# Fitting a minibinder to a DNA methyltransferase

A leucine sits on a helix at the surface of DNA N-6-adenine-methyltransferase, offering a greasy foothold among polar neighbors. This enzyme is our target, and the starting design is a 67-residue minibinder.

Target: MSGFVSAGGAAFSSDRMDWETPTGLFEKLDAEYHFTLDPASDGTNAKCKKYYTVADNGLLQDWGGETVFLNPPYGRALPHWIAKAAHEALKPNTLVVLLIPARTDTRWFHQYLYRRAKLTFLKGRIHFEVHGESLQSAPFPSMLAELGQKD

Starting binder: VNFKKNPKKPHGFPIEDLVELFKDLAEEYKEEGKSEGAIEKLKKDFKRYAKEHGIDVEDEDLDELMQ

Structure prediction before any mutation:
Amino acid sequence: MSGFVSAGGAAFSSDRMDWETPTGLFEKLDAEYHFTLDPASDGTNAKCKKYYTVADNGLLQDWGGETVFLNPPYGRALPHWIAKAAHEALKPNTLVVLLIPARTDTRWFHQYLYRRAKLTFLKGRIHFEVHGESLQSAPFPSMLAELGQKD
Amino acid sequence: VNFKKNPKKPHGFPIEDLVELFKDLAEEYKEEGKSEGAIEKLKKDFKRYAKEHGIDVEDEDLDELMQ
């Protein structure tokens, strides 16, 4: 599942939908980072040539040597995705850029990102996409968290 | 649950983090109504992942966590 699910388990509508990173935001970031891996793709709108889906269990794969764009699911597994990113970023030539809620009061923020990640807080609220069309803005502010290095 | 550390691994995941990881993934699969085949694939991939981090995991341990 690319994108997020709100706390409480339901999307903003009554239907279950995959939430995708806005194409314009991805393109802007890709121009700067040149992403090689999307480990949390829904398989229908893969952002990178190399991707893992839920069926591939991308959280359980090796991301070493990649420049990773990660928009993880925002449910109960979110802390595990962030922990995974922090661990993979210790590998040589591995960079992970996370798109996640700007929740600086959480254990995962302090355990994995505080004083460890380069943080960029996004202005405004993201309008996540379904089938290439925006539905509504996220109910939370977002940030980019960059871990690791490419050299 | 009896995840076993491989003493030859120079670096590894804390066992409690792996236990919580599997429990959360398994619960998510149950909530989404994933097939028995998808659950078996999750278990296989998780065992491979744990082994790469120096932890040996058996199906019986994973089944106990899924109850």

That leucine is the target's Leu60, and the binder surrounds it with Leu25 from helix 1 and Phe46 and Tyr49 from helix 2. Each variant below is built on and compared with the best design so far, called the working design. All structures and changes in binding are computed, not measured.

## 1. E27F

Glu27, on binder helix 1, grazes the target's Arg76. The modeled complex suggests that E27F leaves binding about the same. The new ring lies against Arg76, but binder Glu31 loses its salt bridge to that arginine, so the effects may cancel. Glu27 stays.

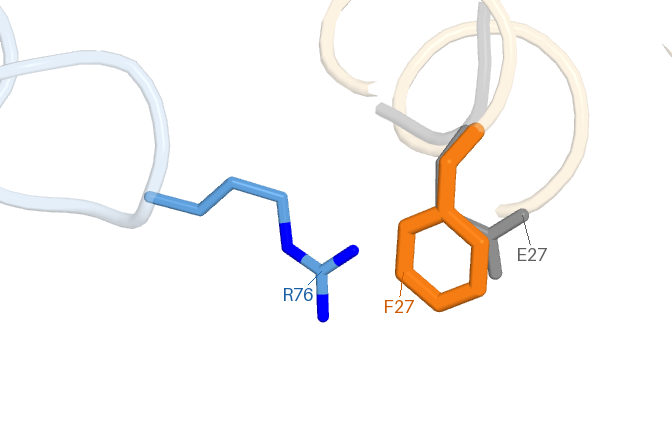
E27F beside Arg76, with the old side chain gray, the new one orange and target residues blue. In every panel, a dashed line is a polar contact in that particular model; the text follows the consensus of the predictions, so the two can differ.

## 2. K34W

Let's talk about K34W, which replaces a helix 1 lysine brushing the target's Val54. It makes no real difference to predicted binding and is not kept. Tryptophan settles against Val54, and binder His53 meets target His87, but extra contact apparently need not mean a better interface.

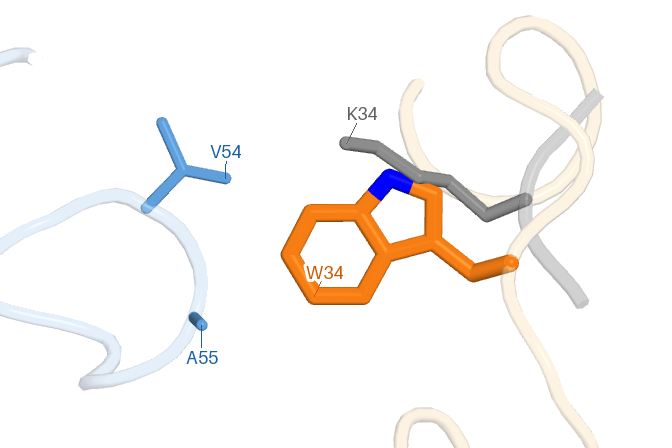
K34W with target Val54 and Ala55.

## 3. E32L

Binder Glu32, on helix 1, only just reaches the target's Arg16. The predicted outcome of E32L is essentially unchanged binding. Leucine finds no lasting partner, so probably little is lost or gained. The starting design stays.

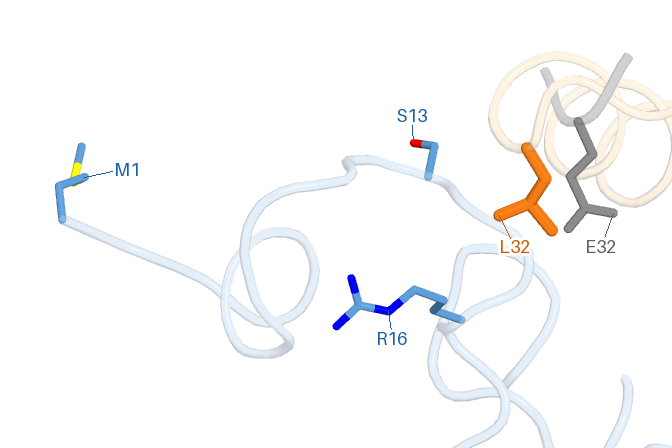
E32L with target Met1, Ser13 and Arg16.

## 4. L25V/E31G

On helix 1, Leu25 rests on target Leu60, while Glu31 pairs with target Arg76. Modeling suggests that L25V/E31G loosens binding. The variant cannot be placed reliably on the target. Valine's shorter reach or glycine's lack of a charged side chain could be responsible.

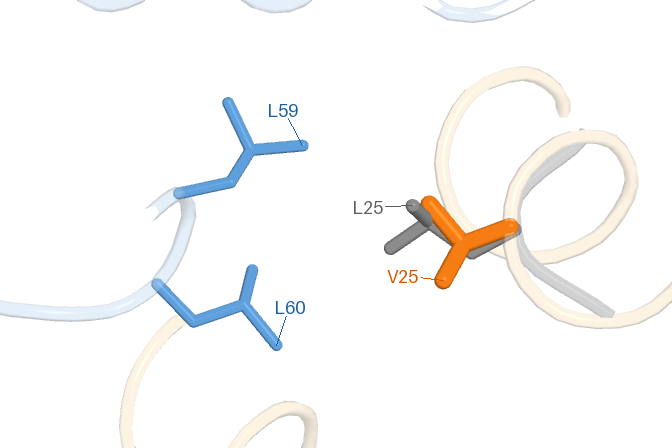
L25V with target Leu59 and Leu60.

## 5. L21Q/L25M

Consider L21Q/L25M, which changes two helix 1 leucines: Leu21, against target Leu59 and His80, and Leu25, against target Leu60. The pair hurts predicted binding. No dependable arrangement emerges, and disturbed hydrophobic packing at either position might explain the loss.

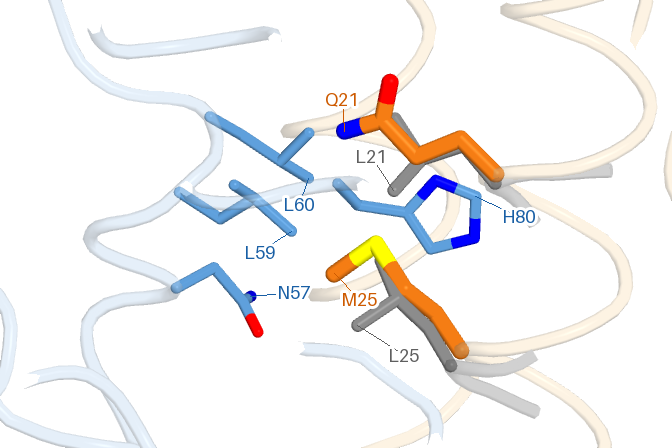
L21Q/L25M with target Asn57, Leu59, Leu60 and His80.

## 6. K41M

Lys41, on binder helix 2, skims the target's Ala55, Asp56 and Asn57. The computed outcome of K41M is a loss of binding. The binder's position becomes uncertain. Such light contacts explain little, though lysine's positive charge may complement Asp56 in a way that methionine cannot.

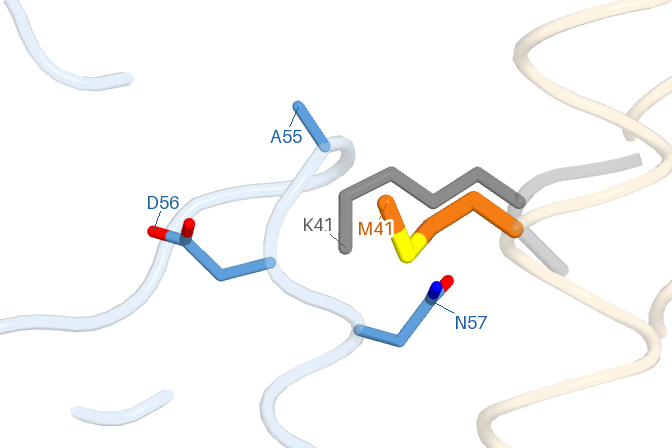
K41M with target Ala55, Asp56 and Asn57.

## 7. L21Q

Here the only change is at binder Leu21, which leans on target Leu59 and His80. The model suggests that L21Q weakens binding. It gives no trustworthy placement, but a polar amide plausibly suits this greasy spot poorly. This substitution could account for the loss with L21Q/L25M, leaving methionine's effect unknown.

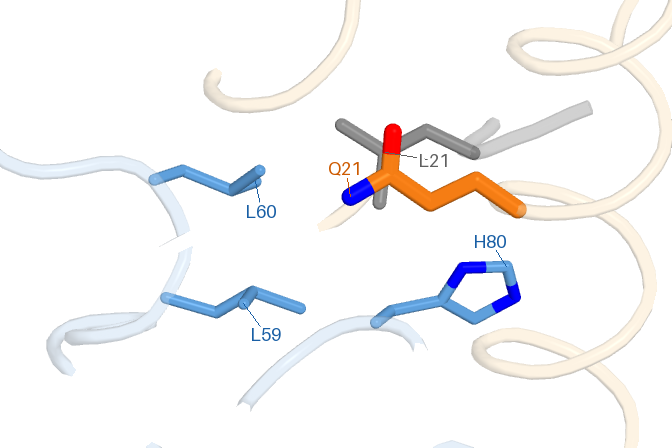
L21Q with target Leu59, Leu60 and His80.

## 8. Y49E

Let's turn to Y49E, at the helix 2 tyrosine that covers target Leu60. It is predicted to hurt binding. The new contacts are unclear, but trading a broad ring for a charged group probably strips away useful hydrophobic packing.

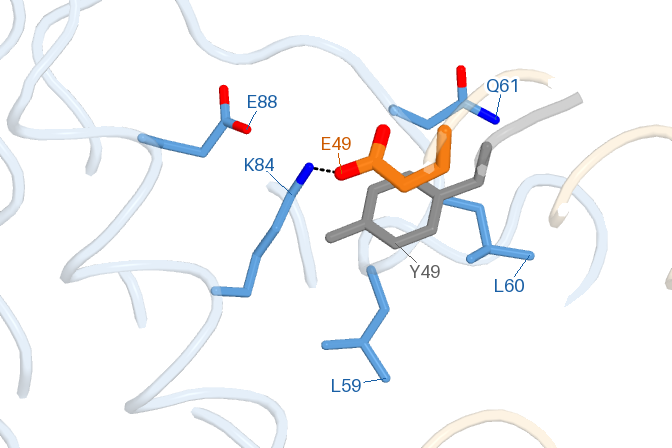
Y49E with target Leu59, Leu60, Gln61, Lys84 and Glu88.

## 9. V19I/Y29N

On helix 1, Val19 has no consistent target contact, while Tyr29 hydrogen-bonds to target Asn57. The predicted outcome of V19I/Y29N is a gain in binding, and this becomes the working design. Neither new residue holds a steady contact with the target, so the contacts don't explain the gain, and neither substitution can take the credit alone.

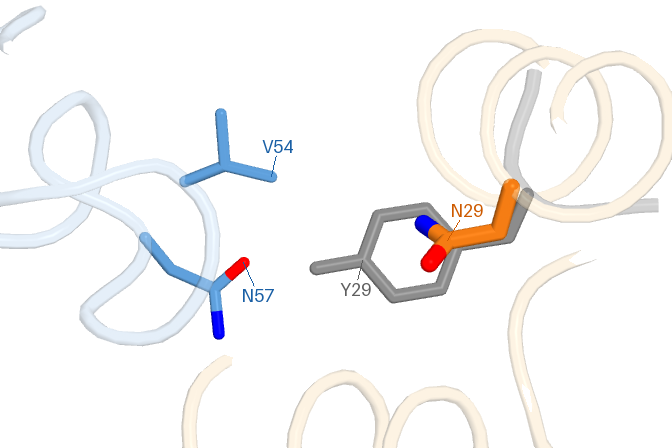
Y29N with target Val54 and Asn57.

## 10. L25R

In the new working design, Leu25 still sits against target Leu60. Modeling suggests that L25R loosens binding sharply. No convincing complex forms in the prediction, likely because burying a long, charged side chain against a leucine is costly.

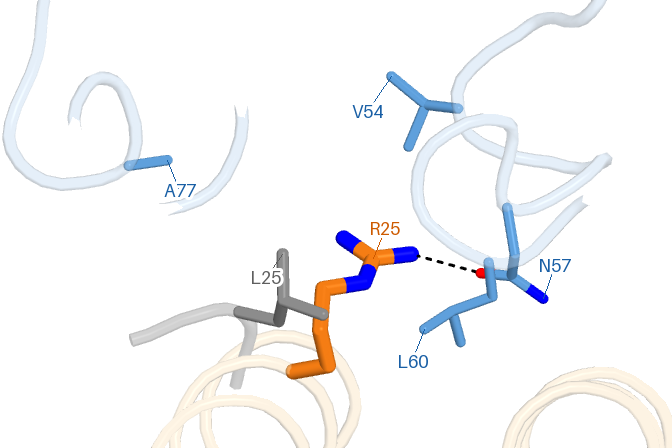
L25R with target Val54, Asn57, Leu60 and Ala77.

## 11. E28F/Y49L

Let's talk about E28F/Y49L. Helix 1's Glu28 lies along target Arg76 and hydrogen-bonds to the backbone of target Ala77, while binder Tyr49 covers target Leu60. The pair badly hurts predicted binding, and the binder's placement is unresolved. Phenylalanine's side chain cannot make that hydrogen bond, and leucine offers less surface than tyrosine. Either could matter.

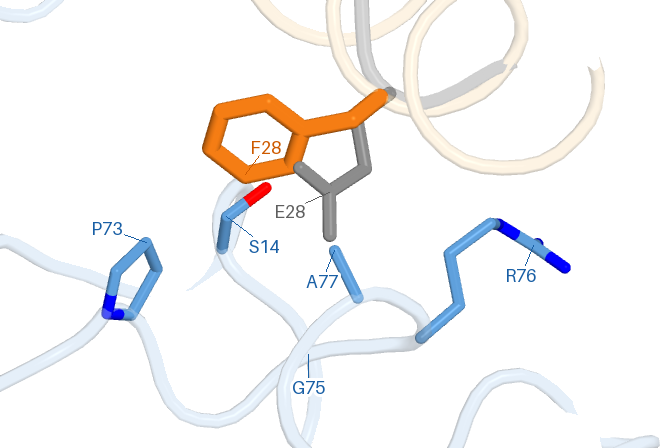
E28F, overlaid on the earlier design's pose, with target Pro73, Gly75, Arg76 and Ala77.

## 12. G33Y

Gly33, on binder helix 1, has no side chain and no stable contact with the target. The computed outcome of G33Y is a large gain in binding, so it joins V19I/Y29N in the working design.

Tyr33 hydrogen-bonds to target Asn57, and the surrounding interface adjusts. Binder Asp24 gains a salt bridge to target Arg76, and binder Asn29 and Glu32 close onto target Val54. Meanwhile, binder Glu27 and Glu31 let go of Arg76, and binder Asp45 no longer presses against Asn57. Tyrosine probably helps by spanning a gap that glycine cannot, and replacing a flexible glycine may also steady the helix.

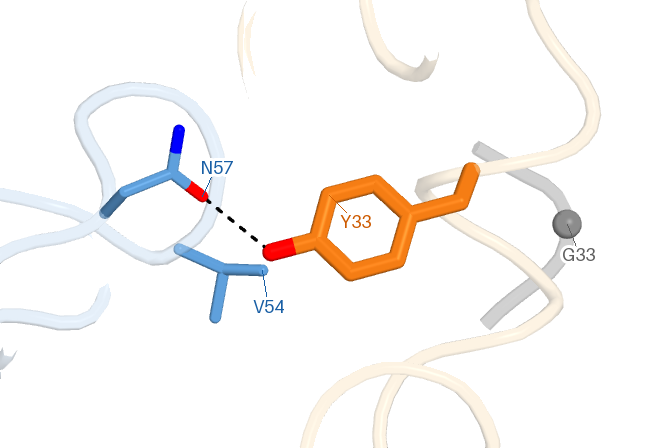
G33Y with target Val54 and Asn57, the old binder overlaid on the new pose.

## 13. L25S/Y33K

Binder Leu25 contacts target Leu60, and binder Tyr33 bonds to target Asn57. The modeled complex suggests that L25S/Y33K greatly loosens binding. The binder sits differently, with Ser25 hydrogen-bonding to Asn57 and the backbone of target Val54, while Lys33 finds no regular partner. The new bonds apparently cannot replace what the two old side chains supplied.

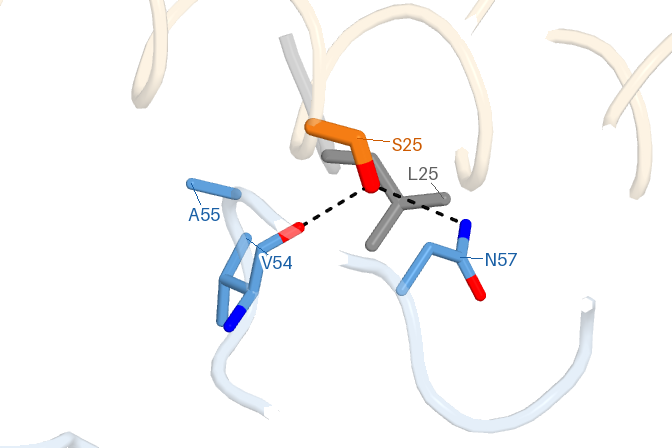
L25S with target Val54, Ala55 and Asn57, the old binder overlaid on the new pose.

## 14. L25F

Now take L25F, which offers target Leu60 an aromatic partner in place of the binder's leucine. It severely hurts predicted binding, leaving no reliable view of the contacts. Since phenylalanine is also hydrophobic, this position seems to need leucine's size and shape as well as its greasiness.

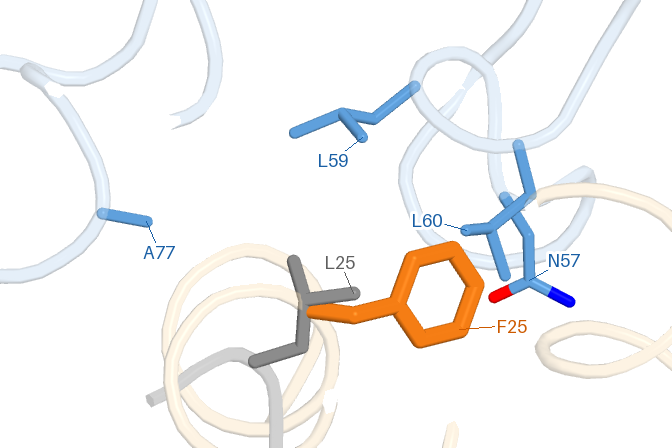
L25F, overlaid on the earlier design's pose, with target Asn57, Leu59, Leu60 and Ala77.

## 15. K41F

In the working design, Lys41 lies against target Asp56. The predicted outcome of K41F is a large loss of binding, with no well-defined placement. Both methionine and phenylalanine remove a positive charge beside an acidic residue, which supports an electrostatic explanation.

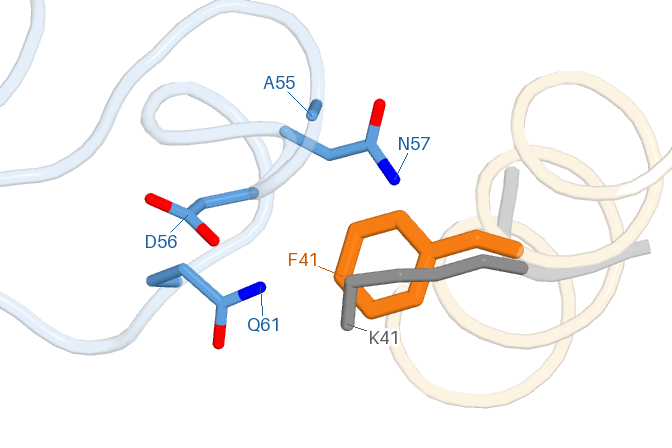
K41F, overlaid on the earlier design's pose, with target Ala55, Asp56, Asn57 and Gln61.

## 16. D45Y

Asp45, on binder helix 2, hydrogen-bonds to the target's Asn57 and Gln61 and touches its Leu60. The model suggests that D45Y weakens binding greatly. The new contacts cannot be trusted, but a bulky ring likely disrupts bonds suited to a short carboxylate.

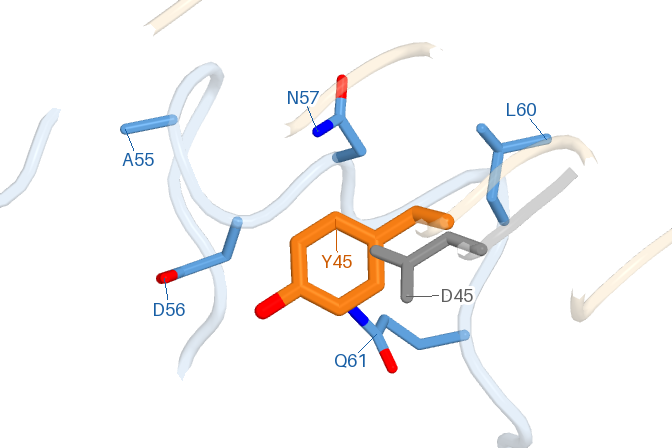
D45Y with target Ala55, Asp56, Asn57, Leu60 and Gln61.

## 17. D45F

Let's look at D45F, which replaces the same binder aspartate between target Asn57, Leu60 and Gln61. It, too, is predicted to hurt binding badly and leaves the placement in doubt. With or without a hydroxyl, an aromatic ring seems a poor fit here.

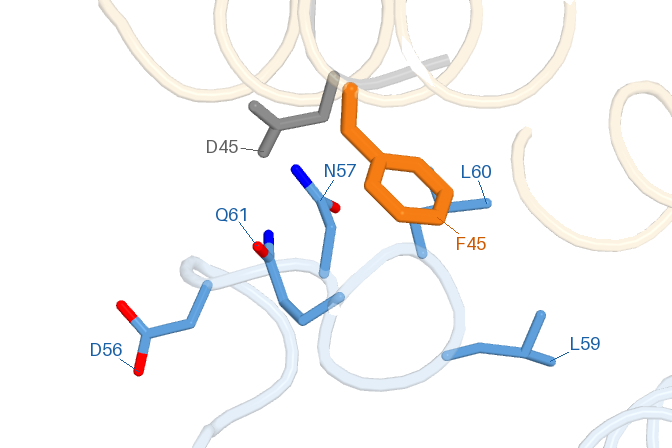
D45F, overlaid on the earlier design's pose, with target Asp56, Asn57, Leu59, Leu60 and Gln61.

## What this target wants

The best design overall carries V19I/Y29N/G33Y. It is predicted to bind far better than the start, and its interface is modeled with confidence.

Final binder: VNFKKNPKKPHGFPIEDLIELFKDLAEENKEEYKSEGAIEKLKKDFKRYAKEHGIDVEDEDLDELMQ

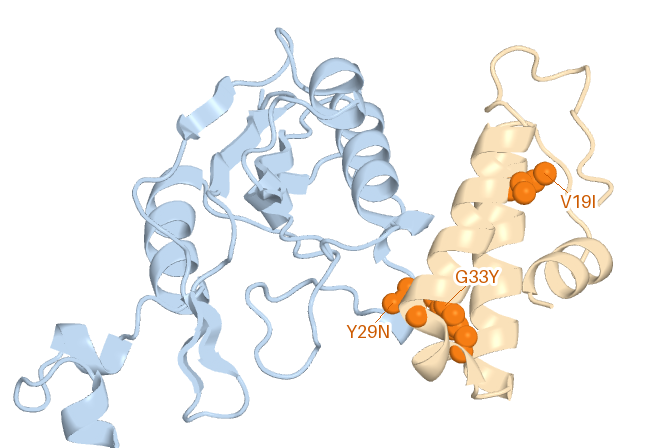
The final complex, with the target pale blue, the binder pale orange and side chains that differ from the start as orange spheres.

The predictions favor a hydrophobic center: binder Leu25, Phe46 and Tyr49 around target Leu60, and binder Leu21 against target Leu59 and His80. Binder Phe13 adds contact with target His87, although neither it nor Phe46 is tested here.

Around that center, they favor matched polar partners. Tyrosine at binder position 33 reaches target Asn57, a short aspartate at 45 links target Asn57 and Gln61, and a positive lysine at 41 sits beside target Asp56. The binder's acidic Asp24 engages target Arg76 and His80, while its Glu28 bonds to the target backbone at Arg76 and Ala77. Ile19 and Asn29 in the binder are supported only as a pair.

The predictions argue against arginine or phenylalanine at binder position 25, glutamine at 21, glutamate at 49, hydrophobic replacements at 41 and aromatic rings at 45. The greasy side chains tried at 27, 32 and 34 bring no expected benefit, so added hydrophobic surface is not enough by itself.